The target is a chemotaxis phosphatase CheX-like domain-containing protein from Bacillales.

Target sequence: MASSTAEKQHSKAITLLLNGTNASMKNIIPLQHNTGKAEMQGNTFSMEYGVLIGITGDVGGKLVLSGHSNTFRAIGKAMFGMPLEDDMLPSFSGELGNMIAGGLSTFISANEVHINITAPTLLQGNTVISGYKLAIKVTTAFEQAGDLSVYLMLD

Starting binder sequence: MVEPFLEEDEDGKLYAVAENDGKEIMKKEVPKDAELLDPYFYNPDNDSVTVFIEIDGKIRLYSN

A model of the two together, with the target as the first chain:
């Protein structure tokens, strides 16, 4: 029965990670939004700009936020009320990732699942991501900013 | 509370169904050998849900 218990814990964690990240992102970003459907990714996915955050603890994986760099700039403008300076985009992108992952961690802790969040890694340029067992993508369109995609990658 | 489940109709067709507080919010026909997995994604903005279905050892996502 250990595998059945581990499967129930893993399934609970997937639900909490998906729904918790969505809730955290919407709570942090002060823009009207429209969230699309969750989509399974193939063996790889590609991106040009984003932030990767590692997840360890009761469940292992990675959280990736991806979108156009101008989408991140617009989100920063909405959050701070003024445009980001040109060289602040990478730092802001990392901090946005930290804030979203922190909100996620708080959300799932309330449901008795405990994770640790790594420092954010900025991804720039044509990046191909692989090496996961499962990757789920959810894209949210933020008014005036554009699409921000969240990838949940599970080991 | 969101509750996904499988339902078979009188013609033998199998459906992935999701309810929120007892109200049906999704019903999608799935292959007869489909198995419902426990994870789901729920978007409260429009009561949309995505469920995880296993068919022949592979996971597919079904959404309204």

All structures and effects described here are computed predictions, with no experimental test behind them.

The first design carries the binder mutation N43Q and ranks far worse than the start. Asn43, on strand 4, hydrogen-bonds to target Lys26 and the backbone of target Thr35. Glutamine places the same amide farther out, possibly too far for these partners, and the binder can no longer be placed reliably.

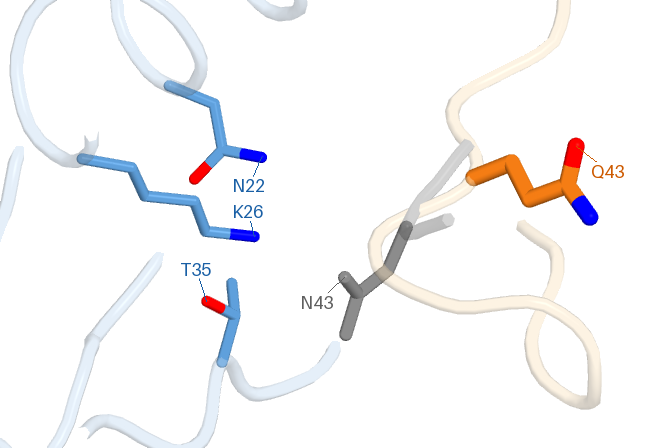
N43Q, with the old side chain in gray, the new one in orange, and target Asn22, Lys26 and Thr35 in blue. In every panel, a dashed line is a polar contact in that particular model; the discussion ignores those that don't recur across predictions.

With Y40F, predicted binding is much weaker than at the start. Binder loop residue Tyr40 rests against target Thr15 and hydrogen-bonds through its backbone to target Thr15 and Asn19. Phenylalanine lacks only the hydroxyl, yet the binding mode becomes uncertain, which these contacts do not explain.

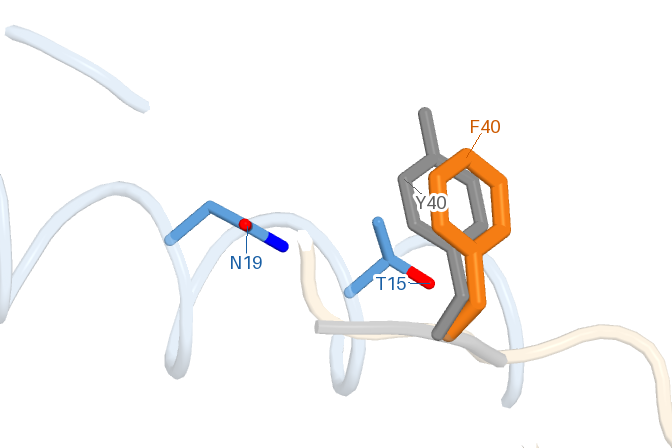
Y40F, overlaid on the earlier design's pose, beside target Thr15 and Asn19.

F52D is predicted to impair binding. Phe52, on binder strand 5, touches target Leu18 and Ile136, whereas the aspartate design finds no dependable placement. A charged carboxylate probably suits this hydrophobic patch poorly, since burying it means stripping away its water.

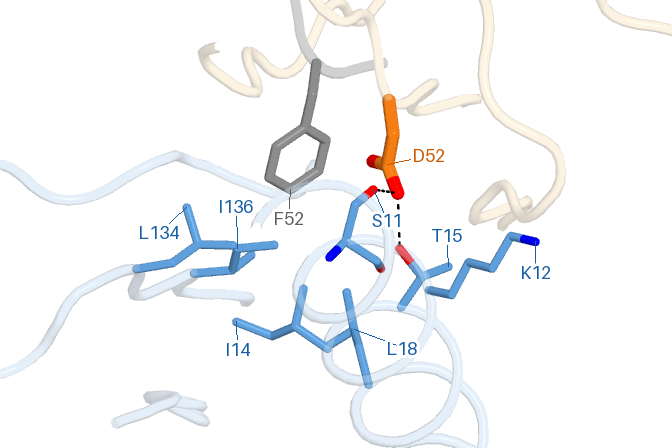
F52D, with target residues including Ile14, Leu18 and Ile136.

P39Y ranks better than the start and becomes the best design so far. In the binder loop, tyrosine keeps proline's contacts with target Ser11 and Ile14 and also reaches target Leu134. Binder Asp38 trades contact with target Ser11 for a backbone hydrogen bond to target Thr15. Either the added packing or release from proline's backbone constraint could be responsible.

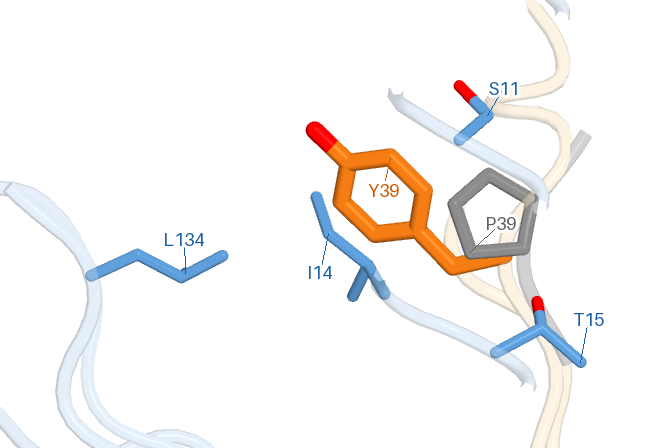
P39Y among target Ser11, Ile14, Thr15 and Leu134.

Adding S63T to this design is expected to hurt. Serine and threonine on binder strand 6 both lie against target Lys37, so the extra methyl finds no new partner. Binder Phe52 loses a contact with target Met40 that came with P39Y, which may contribute.

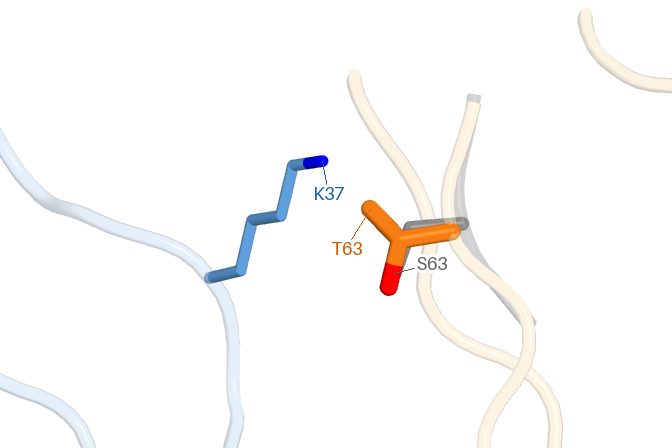
S63T next to target Lys37.

Y42M ranks far worse than the best design so far. Tyr42, on binder strand 4, hydrogen-bonds to target Asn19 through its backbone. Methionine could do the same, yet no trustworthy pose emerges. The ring may support the strand itself, though the contacts cannot establish that.

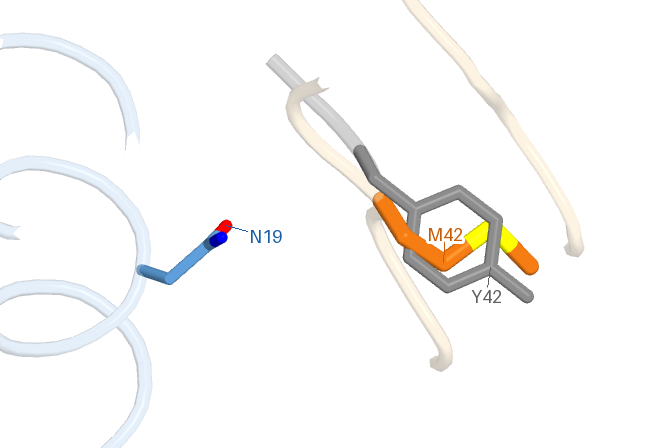
Y42M near target Asn19.

With F52W+L61E, the modelled interface improves, and both mutations are carried forward. Binder Trp52 keeps target Met40 and Ile136 as partners while exchanging Leu18 for Ala38. On binder strand 6, Leu61 lay along target Ala38, Glu39 and Met40; Glu61 still touches Glu39 and hydrogen-bonds to the Met40 backbone. Binder Tyr39 also gains target Met40 and Ile136. A broader ring and a polar partner for the loop backbone are both plausible benefits, but their effects cannot be separated.

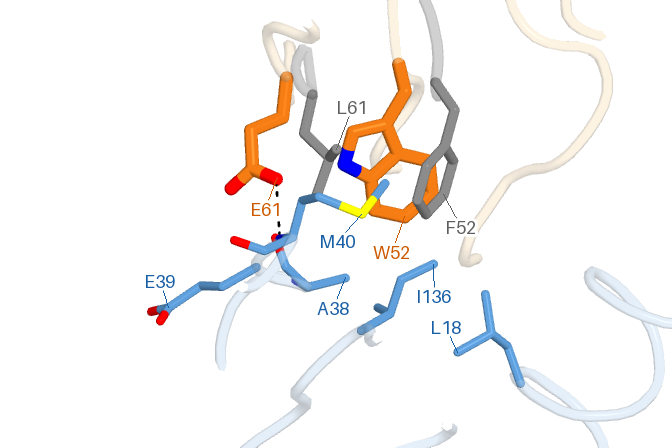
F52W+L61E with target Leu18, Ala38, Glu39, Met40 and Ile136.

Y39H+F41Y makes predicted binding much weaker. Binder position 39 gives up target Met40 and Ile136 and picks up His10. Phe41, on binder strand 4, sat among target Leu18, Asn22, Thr35, Ala38 and Val138; Tyr41 moves toward target Ile14 and Thr15 and hydrogen-bonds to Asn19. The binder shifts, and its Asn43 loses the bond to target Lys26. The new hydroxyl may fit poorly in the original site, although either mutation could drive the shift.

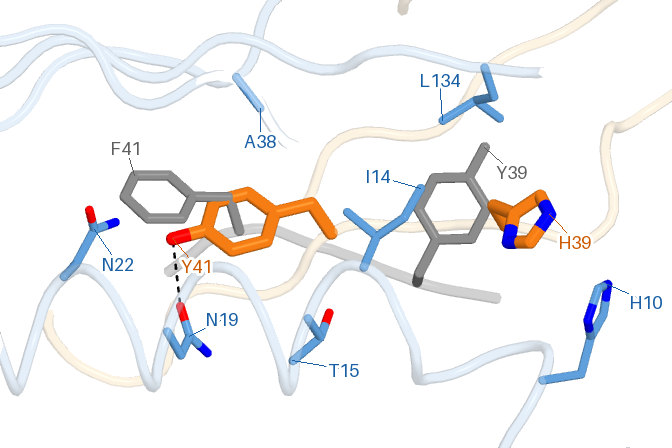
Y39H+F41Y, with target residues including His10, Ile14, Asn19 and Leu134.

Y40A leaves the ranking essentially unchanged and is not kept. Alanine loses the packing against target Thr15 but preserves the backbone hydrogen bonds to target Thr15 and Asn19, while binder Met1 comes against target Thr15 and Leu16. In this design, the backbone at position 40 appears to matter more than the ring.

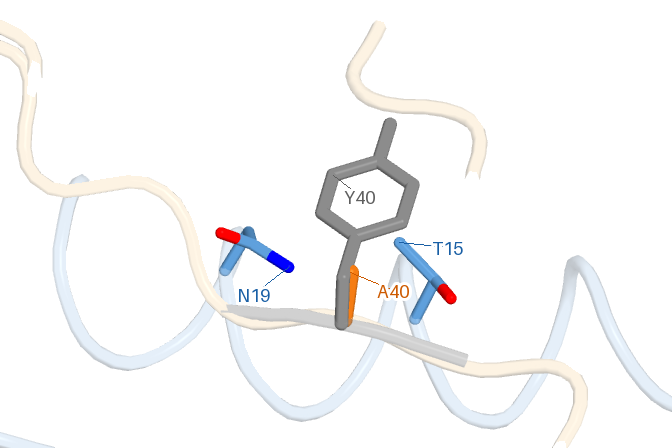
Y40A beside target Thr15 and Asn19.

Y39A is predicted to improve binding, giving a new best design so far. Binder Ala39 touches target Ser11 and Ile14, giving up tyrosine's contacts with target Met40, Leu134 and Ile136. Meanwhile, binder Trp52 reaches target Ile14 and binder Phe41 meets target Asn19. A small side chain may let these rings settle closer, outweighing a new, potentially repulsive approach of binder Glu54 to target Glu7.

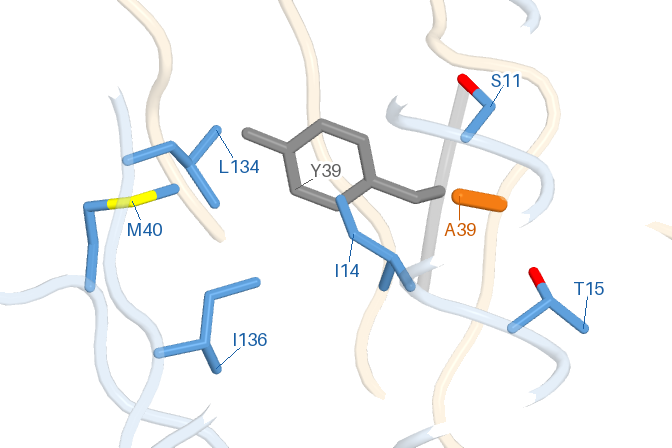
Y39A, with target residues including Ser11, Ile14, Met40 and Ile136.

Predicted binding stays about the same with L37I, so leucine remains. Either isomer in this binder loop only grazes target Ser11, which probably leaves little for a change in branching to affect.

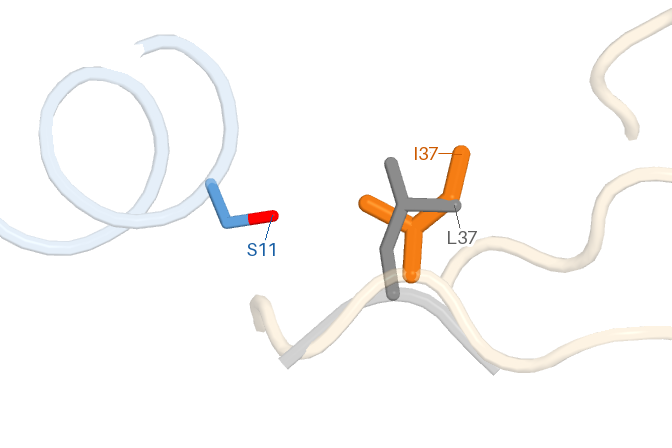
L37I near target Ser11.

A39S ranks worse than the best design so far. Serine touches target Ser11 and Ile14 just as alanine does, and binder Asn43 even regains its bond to the backbone of target Thr35. The cost may come from placing a polar hydroxyl against the hydrophobic Ile14.

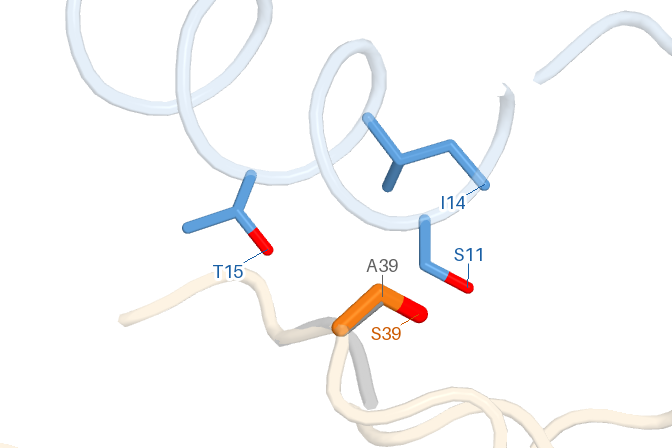
A39S with target Ser11, Ile14 and Thr15.

Under A39P, which restores the starting residue, the modelled interface deteriorates sharply. Proline keeps target Ile14 but loses Ser11, and the contacts of binder Trp52 with target Ile14 and binder Phe41 with target Asn19 disappear. Since both tyrosine and alanine outrank proline, its rigid backbone is a likely liability in this loop.

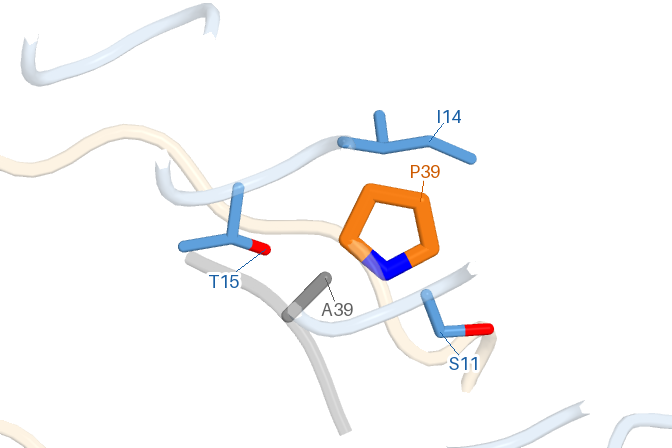
A39P alongside target Ser11, Ile14 and Thr15.

D38L+Y40L is expected to hurt binding. Binder position 38 only skims the target before and after, while Leu40 keeps the backbone bonds to target Thr15 and Asn19 but loses tyrosine's packing on them. The preceding stretch of loop gains contacts with target Ser3, Glu7 and Ser11, but binder Ala39 leaves Ser11 and binder Asn43 loses its bond to target Lys26. Gains at the edge seem not to repay central losses, though neither mutation can be singled out.

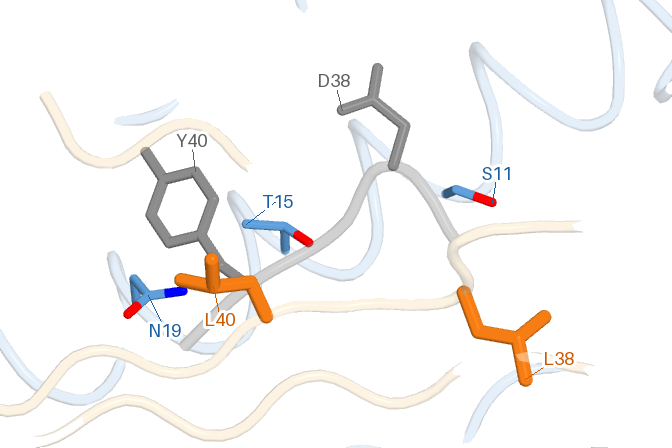
D38L+Y40L with target Ser11, Thr15 and Asn19.

Predicted binding is weaker with D38N+N64L. Binder Asn38, like aspartate, hardly reaches target Ser11 and Thr15. At the binder's C-terminus, the Asn64 backbone hydrogen-bonded to target Lys37, whereas Leu64 holds no lasting contact. That loss is a plausible cause, but the removal of charge at position 38 could also matter.

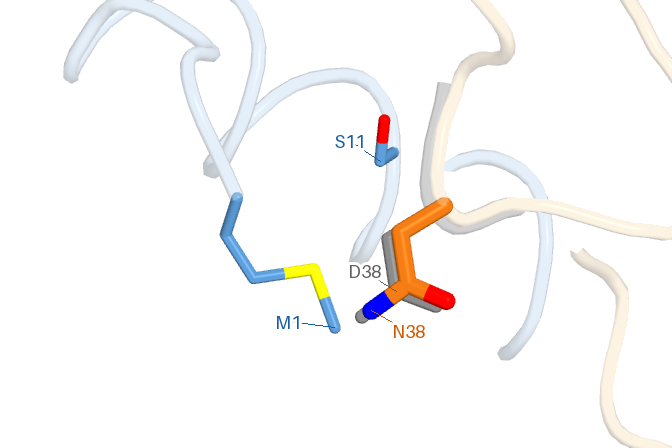
D38N with target Met1 and Ser11.

S63A ranks about level with the best design so far and is not adopted. Binder Ala63 rests on target Lys37 as serine does, suggesting that the hydroxyl is dispensable.

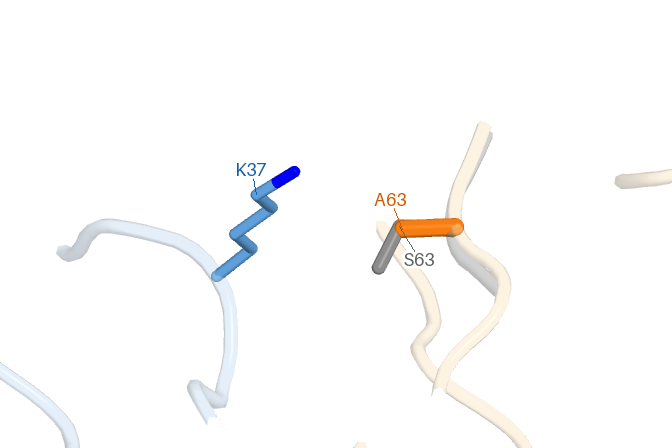
S63A next to target Lys37.

The best design overall carries P39A+F52W+L61E relative to the start. It ranks far better than the starting binder, and its interface is modelled with confidence.

Final binder sequence: MVEPFLEEDEDGKLYAVAENDGKEIMKKEVPKDAELLDAYFYNPDNDSVTVWIEIDGKIREYSN

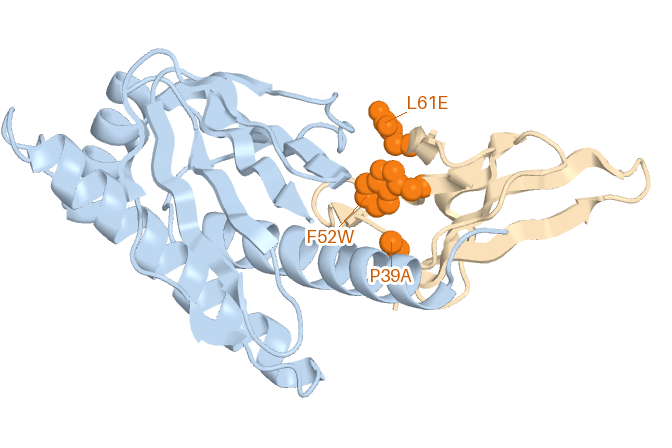
The final complex, with the target in pale blue, the binder in pale orange and the side chains that differ from the start as orange spheres.

The predictions favor a binder whose backbone at positions 40 and 42 hydrogen-bonds to the target helix at Thr15 and Asn19, with aromatic rings covering the adjacent hydrophobic surface. Binder Phe41 lies against target Leu18, Ala38 and Val138, and binder Trp52 against target Ile14, Ala38, Met40 and Ile136. Trp52 is favored together with Glu61, which bonds to the backbone of target Met40. At binder position 39, small, nonpolar alanine does best of the residues tried. Polar contacts complete the interface: binder Asn43 with target Lys26, binder Asp45 in a salt bridge to Lys26 and a hydrogen bond to target His33, and the backbone of binder Asn64 with target Lys37.

On the binder, the predictions disfavor proline or serine at 39, aspartate at 52, glutamine at 43, methionine at 42 and threonine at 63, as well as the pairs Y39H+F41Y, D38L+Y40L and D38N+N64L. They tolerate isoleucine at 37 and alanine at 63. Tyrosine remains the cautious choice at 40, where alanine is neutral in one design but phenylalanine is strongly disfavored in another.